Substitutions in a nanobody designed against a Spo0A domain

The surface that the binder came to cover was made of helices and neighbouring loops, with a mixture of nonpolar, polar and charged side chains. It belonged to a Spo0A C-terminal domain-containing protein from Eubacteriales, named for the sporulation initiation factor. All structures and binding effects described here were computed, and none was measured.

Target sequence: MMTNKIYGLLSSLGITANYAGFFYVADAVSMAFSDTGNLLLVTKRLYPQIAKRYNTSAKNVERNIRTIINVAWENNPQLLVDLAQNPLPCKPTPSEFIAILTISLLHSESA

Starting nanobody sequence: QVQLVESGGGLVQPGGSLRLSCAASGFTLSDAFASWVRQAPGEGFEWVSSISKYGRTFDGDSAKGRFTTSRDDAKNTLYLQMSNLQPEDTGVYYCATLRFTRTRGLRISWGQGTQVTVSS

Here is the predicted structure of the unmutated complex.
Amino acid sequence: MMTNKIYGLLSSLGITANYAGFFYVADAVSMAFSDTGNLLLVTKRLYPQIAKRYNTSAKNVERNIRTIINVAWENNPQLLVDLAQNPLPCKPTPSEFIAILTISLLHSESA
Amino acid sequence: QVQLVESGGGLVQPGGSLRLSCAASGFTLSDAFASWVRQAPGEGFEWVSSISKYGRTFDGDSAKGRFTTSRDDAKNTLYLQMSNLQPEDTGVYYCATLRFTRTRGLRISWGQGTQVTVSS
């Protein structure tokens, strides 16, 4: 259920499942949606857990997320601004990207 | 500059109540996604609750039914009202904010924490 909403959002940003970062971000957002403290501890909690699941390193997780952020920023930067509900002065960092998606989904679900 | 200062912690008996405050300066708190996070001795961080810039609250398992997060925009202050406190609630309580700035993107700010001790 939530996974399908995350995938749809990534697709709207022009990101497809051929990117490893697609699955990394989907997992990161899912974890942060369930526990918003993860947004405060992306490097310490999210990246290690994702790296373990995919048998890779936290550095590689971050690198692949940066790749899809580049794609999203070039394809539909206005959607990212709309989701953030704030100006974005430049391309978001991985932590910012995860926060934008998570907070947008939190607000779209009924309290 | 930007600062978050927690207060209101202390020693309380089981079943007791405390209200924690987090005074924000250098930015408008209602522009942020604000959270309470705690850390018990020897444990990792545990998310307690959050409040969005629109005032919607999101509670972790430990907060449901016992803790209420609120924000006073006039005082630029975040609150955590805790009731029916138990020894398991002992720890350092931090406020933390996520906000987007016009010039620097997302900023995460943390306070230094306030100690809550529930002792029987």

Residues were numbered sequentially along each chain, without an antibody numbering scheme. Every substitution was in the binder, usually in its three variable loops, CDR1 to CDR3. Each round was compared with the working design, the best so far. At first this was the starting nanobody, which could not be placed reliably on the target.

Round 1. F33L/R102K/G105A brought a predicted decline in affinity. It made a CDR1 side chain smaller, exchanged one positive residue for another in CDR3 and added a methyl group nearby. Neither version had a dependable placement, so contacts could not explain the decline, and the starting design was kept.

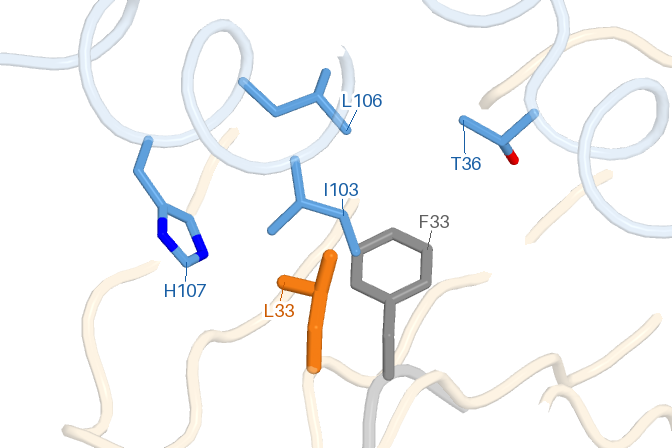
F33L is shown near target T36, I103, L106 and H107, with the old side chain gray, the new one orange and target residues blue. In every panel, a dashed line is a polar contact in that particular model; the discussion ignores those that don't recur across predictions.

Round 2. Following Y54I/F58D/T103H, the binder was expected to bind less tightly. CDR2 lost two aromatic rings and gained a negative charge, while CDR3 gained a histidine. The binding position remained uncertain, and the set was discarded.

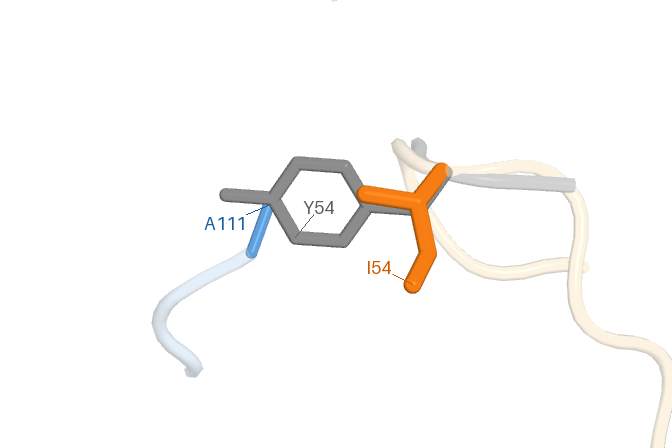
Y54I is shown near target A111, with the old binder laid onto the new pose.

Round 3. The A96N/R102V/G105W variant was modelled as a weaker binder. Within CDR3, it added an amide, removed a positive charge and replaced flexible glycine with bulky tryptophan. No trustworthy complex emerged to separate these effects, and none was retained.

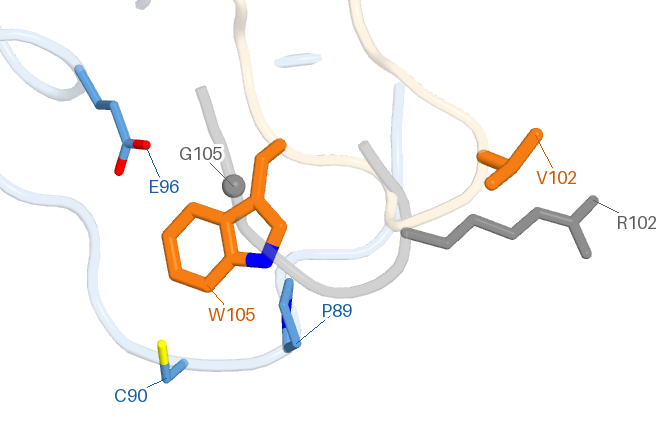
G105W and R102V are shown with target P89, C90 and E96.

Round 4. When F100Y was introduced, predicted binding weakened. The only addition was a hydroxyl on a CDR3 ring. Such a group can be costly to bury without a partner, but the uncertain placement left that explanation untested. Phenylalanine stayed.

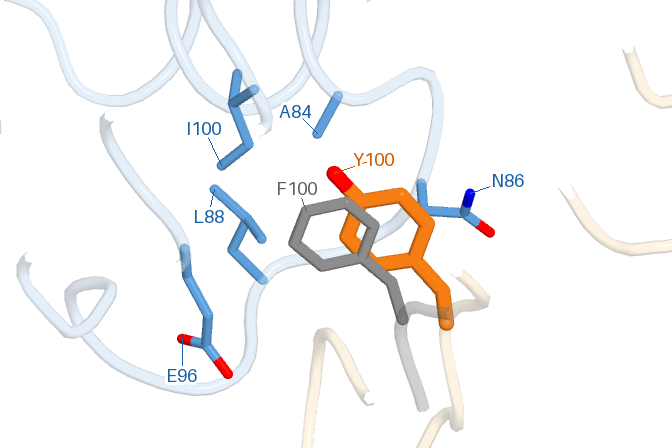
F100Y is shown with target A84, N86, L88, E96 and I100.

Round 5. For I108F, computed affinity fell. A branched side chain late in CDR3 became a larger, flat aromatic one. The extra nonpolar surface did not settle the binder on the target, and isoleucine was kept.

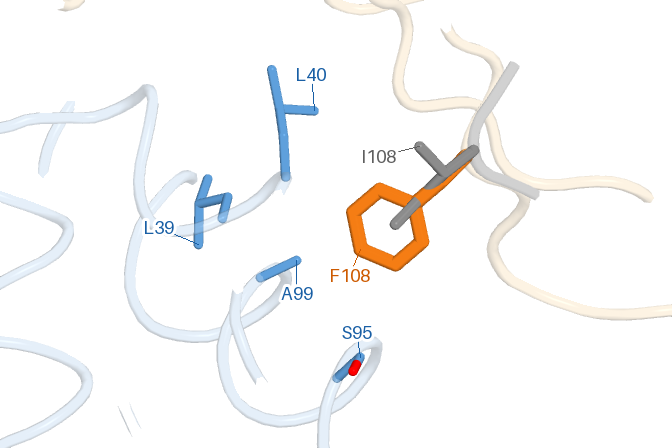
I108F is shown with target L39, L40, S95 and A99.

Round 6. With L98S/G105A/I108L, the binder was predicted to hold the target less tightly. In CDR3, a leucine became small and polar, the glycine was stiffened and an isoleucine changed its branching. There were no reliable contacts to interpret, and the set was dropped.

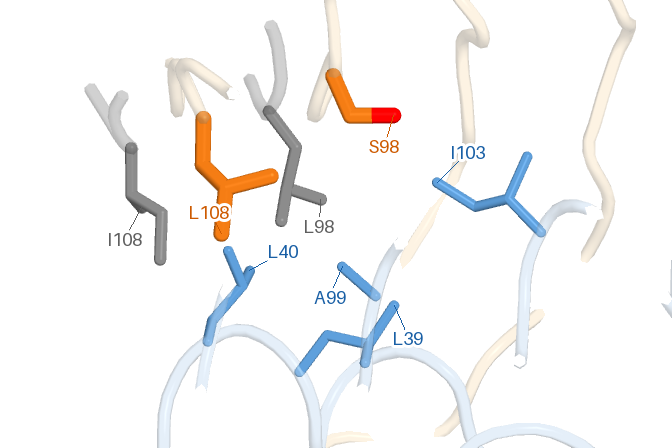
L98S and I108L are shown with target L39, L40, A99 and I103.

Round 7. The F33P variant bound more weakly than the working design in the prediction. Proline removed an aromatic ring and constrained the CDR1 backbone. With the placement still unresolved, the cause was unclear, and the starting sequence remained in use.

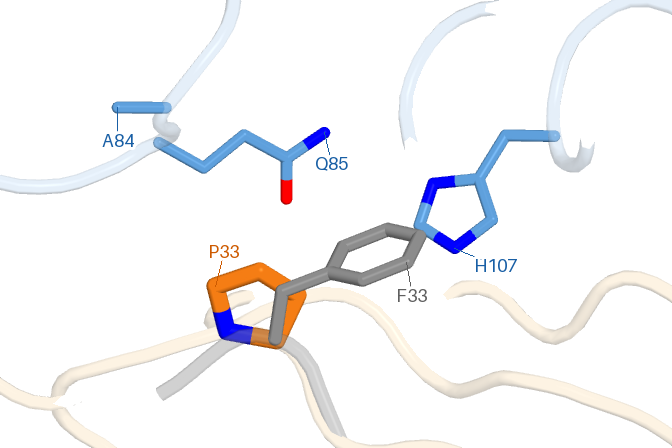
F33P is shown with target A84, Q85 and H107, with the old binder laid onto the new pose.

Round 8. When F33L/S52I was introduced, predicted binding improved greatly, and the binder now took up a well-defined position. In CDR2, I52 packed against target L106 and H107, while L33 in CDR1 only grazed target T36, L39, I103 and L106. Isoleucine plausibly offered this helical patch a nonpolar surface that serine lacked. F33L had also appeared in round 1, but with different partners, so neither substitution could take sole credit. Both entered the working design.

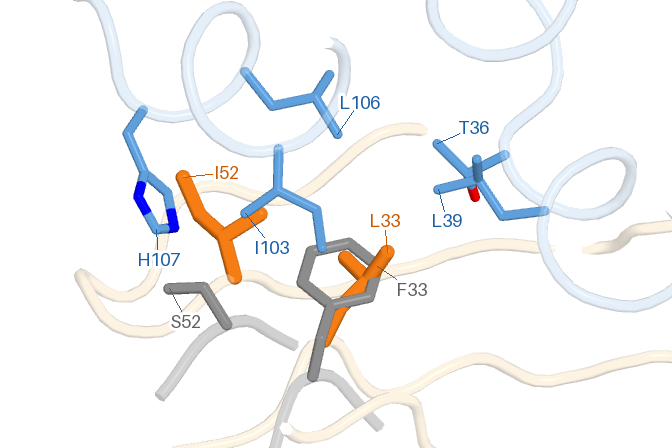
F33L and S52I are shown with target T36, L39, I103, L106 and H107.

Round 9. S50D/T101K produced a large decline in predicted affinity. Binder S50 in CDR2 had formed a hydrogen bond with target T36, and T101 in CDR3 had lightly touched target N86. With both replaced, the defined placement disappeared. A charged aspartate may have fitted poorly where a small neutral hydroxyl had served, although the lysine could also have been responsible. Both were rejected.

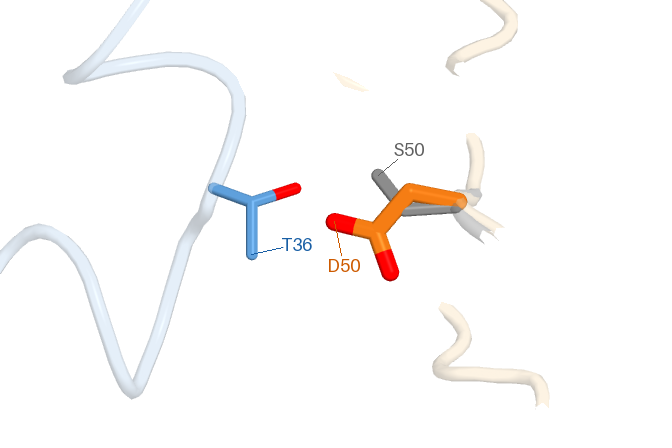
S50D is shown with target T36, with the variant laid onto the earlier design's pose.

Round 10. Following R102G/G105E, the binder was expected to bind far less tightly. These CDR3 positions had made only faint contacts, R102 with target N86 and P87, and G105 with target E96. The variant could no longer be placed with confidence. Removing a positive charge while adding a negative one beside target E96 may have caused repulsion, and moving the glycine may have reshaped the loop. The pair was discarded.

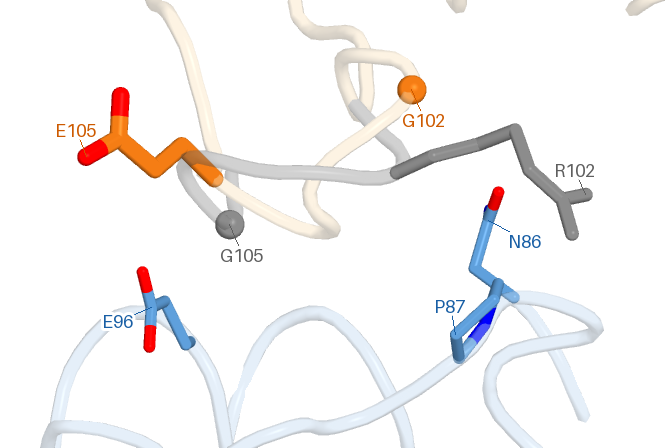
R102G and G105E are shown with target N86, P87 and E96.

Round 11. The L106M variant was modelled as a stronger binder. The CDR3 leucine had packed against target E96 and A99. Methionine lay against S95 and E96 instead and preserved the backbone hydrogen bond to E96. Elsewhere, binder T101 gained a backbone hydrogen bond to target N86, and binder L98 gained contact with target A99 while losing L40. The flexible, unbranched side chain may have let the whole loop settle more comfortably. L106M was carried forward.

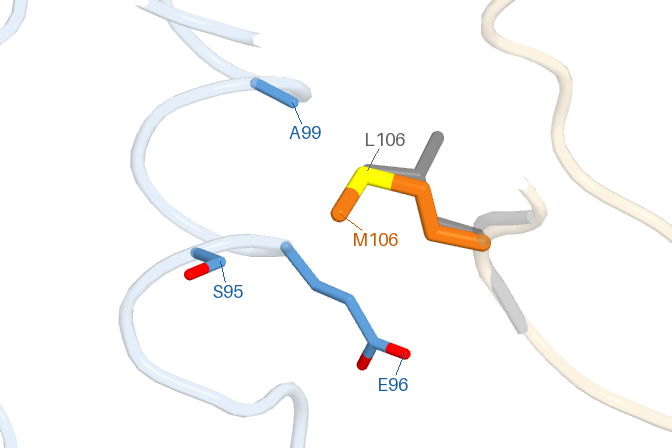
L106M is shown with target S95, E96 and A99.

Round 12. When T101K was introduced alone, predicted binding weakened. The backbone hydrogen bond to target N86 vanished, and lysine found no lasting contact. Binder L98 also left target A99, although R56 gained packing against target E109. Since the lost bond involved the backbone, threonine had probably helped by shaping the loop, and it was retained. The milder decline than in round 9 hinted that S50D had added to that loss, though the working design had since changed.

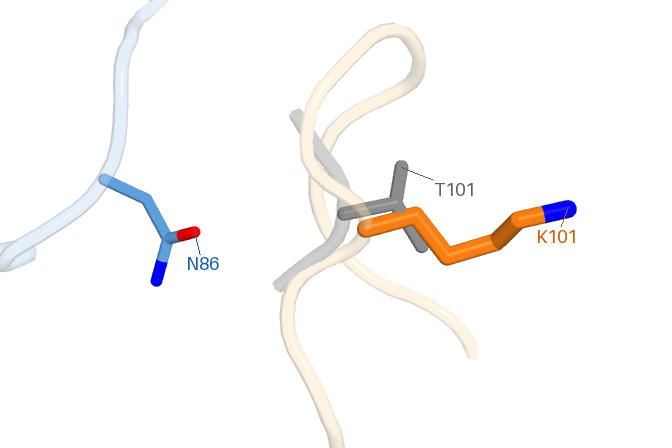
T101K is shown with target N86.

Round 13. For I52T/F58R/M106L, computed affinity declined. Binder T52 kept contact with target H107 but lost target L106. R58 still packed on target L106, as phenylalanine had, and added packing and a hydrogen bond to the backbone at target F33. The restored binder leucine touched target S95, E96 and A99. However, binder W47 and S50 both lost their hydrogen bonds to target T36, which may have outweighed the gains. The reversal of round 11 could also have contributed, and all three were dropped.

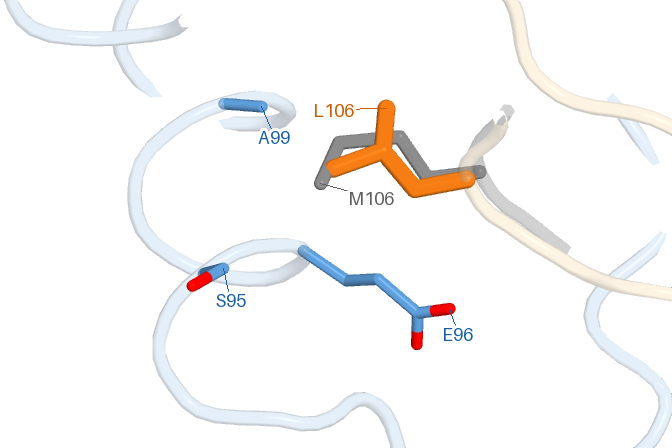
M106L is shown with target S95, E96 and A99.

Round 14. With Y54D/T101I, the binder was predicted to bind less tightly. Y54 in CDR2 had rested against target H107, whereas aspartate made no persistent contact. I101 lost the backbone hydrogen bond to target N86, as lysine had, suggesting that threonine's branched shape alone was not enough. Binder R56 gained a hydrogen bond to the backbone of target H107, but I52 left target L106 and L98 left target A99. Neither substitution was kept.

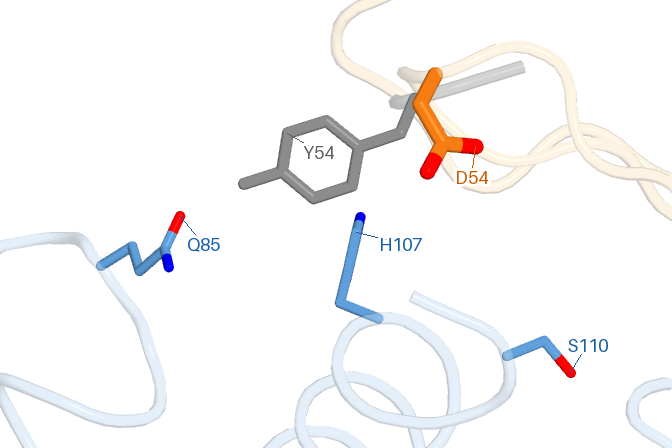
Y54D is shown with target Q85, H107 and S110.

Round 15. The M106A variant bound far more weakly than the working design in the prediction. Alanine retained the packing and backbone hydrogen bond at target E96 but no longer reached S95. Binder T101 lost its bond to target N86, and F100 shifted from target E96 to I103. A long side chain here apparently both filled space against the helix and supported the rest of CDR3. Methionine stayed.

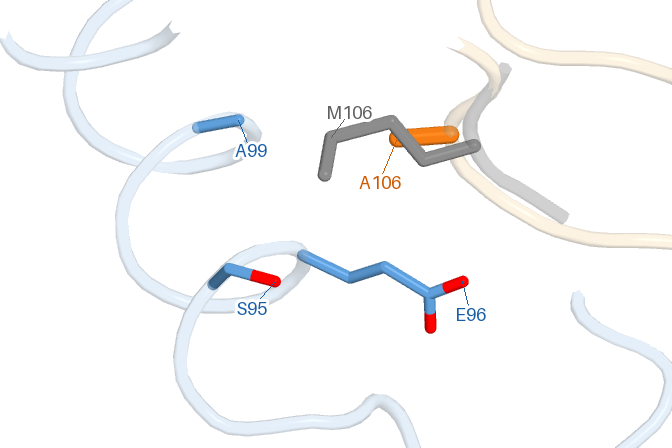
M106A is shown with target S95, E96 and A99.

Round 16. When F58L/L98I/G105N was introduced, predicted binding improved. Binder L58 preserved the contact with target L106, and I98 packed on target L39 and L40, where leucine had touched L39 and A99. Glycine 105 had only brushed target P89 and E96. Asparagine packed against L88, C90 and E96, forming hydrogen bonds with E96 and the C90 backbone. Its neutral amide plausibly suited a site beside an acidic residue better than the glutamate of round 10, though neither was tested alone. Binder K53 and M106 gained packing on target H107 and A99, respectively, while F100 left E96 and A99, and R56 lost a hydrogen bond to the E109 backbone. All three substitutions were carried forward.

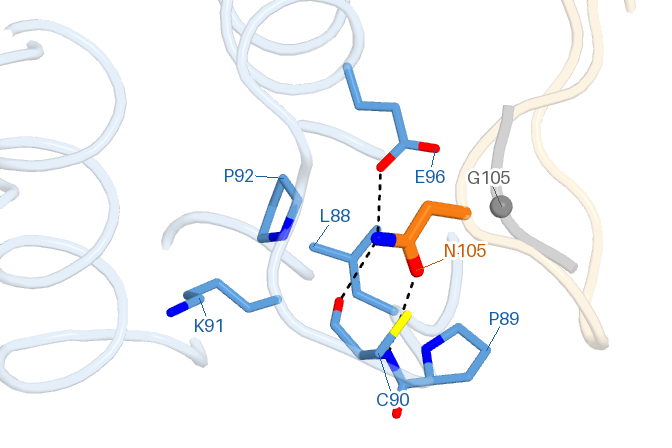
G105N is shown with target L88, P89, C90, K91, P92 and E96.

Round 17. Y54A left predicted affinity essentially unchanged. Alanine lost the tyrosine's packing against target H107, so that contact seemed dispensable, perhaps because binder I52 and K53 also covered the histidine. This pointed to T101I or the new negative charge, more than the missing ring, as the trouble in round 14. With no clear gain, tyrosine was kept.

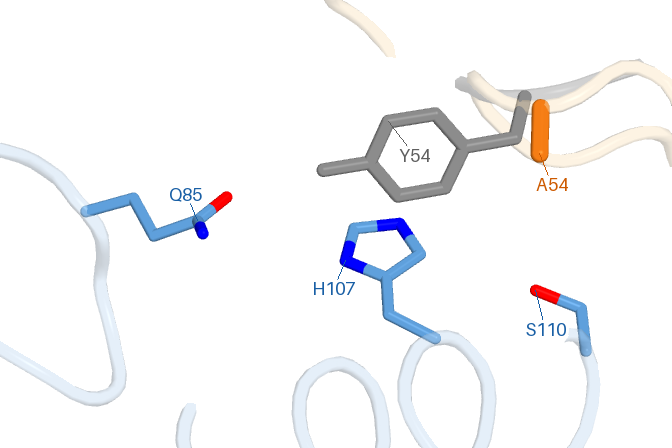
Y54A is shown with target Q85, H107 and S110.

The best design was that of round 16, carrying F33L/S52I/F58L/L98I/G105N/L106M. It had a confidently modelled interface and was predicted to bind far better than the starting nanobody.

Final sequence: QVQLVESGGGLVQPGGSLRLSCAASGFTLSDALASWVRQAPGEGFEWVSSIIKYGRTLDGDSAKGRFTTSRDDAKNTLYLQMSNLQPEDTGVYYCATIRFTRTRNMRISWGQGTQVTVSS

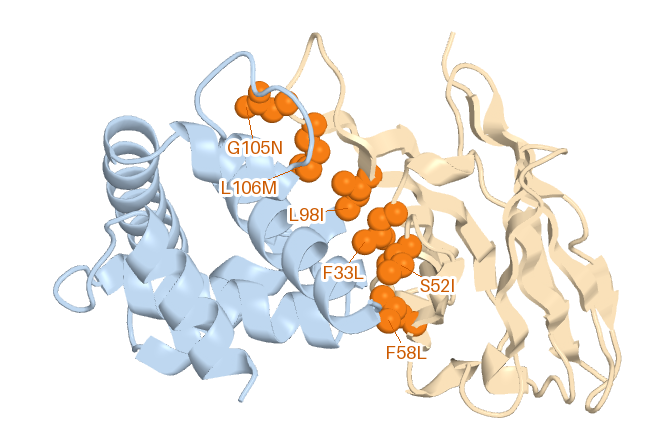
The whole final complex is shown with the target pale blue, the binder pale orange and side chains that differ from the start as orange spheres.

The predictions favored nonpolar cover over the target's helices. Binder L33, I52 and L58 met target I103, H107 and L106, respectively, while I98 lay on L39 and L40, and F100 on N86 and I100. Framework residues extended this cover, with binder F45 on target L41 and W110 on L40. The clearest single-position evidence favored a long, flexible side chain at binder 106, against target S95, E96 and A99. Methionine did better there than leucine and far better than alanine.

Around that packing, the favored designs placed neutral hydrogen-bonding groups: binder W47 and S50 at target T36, T101 at target N86, and N105 between target C90 and E96. The ring at binder 54 appeared optional. The predictions argued against shortening residue 106 or replacing T101 and, less directly because other substitutions came with them, against acidic residues at binder 50 and 105 or a smaller polar residue at 52.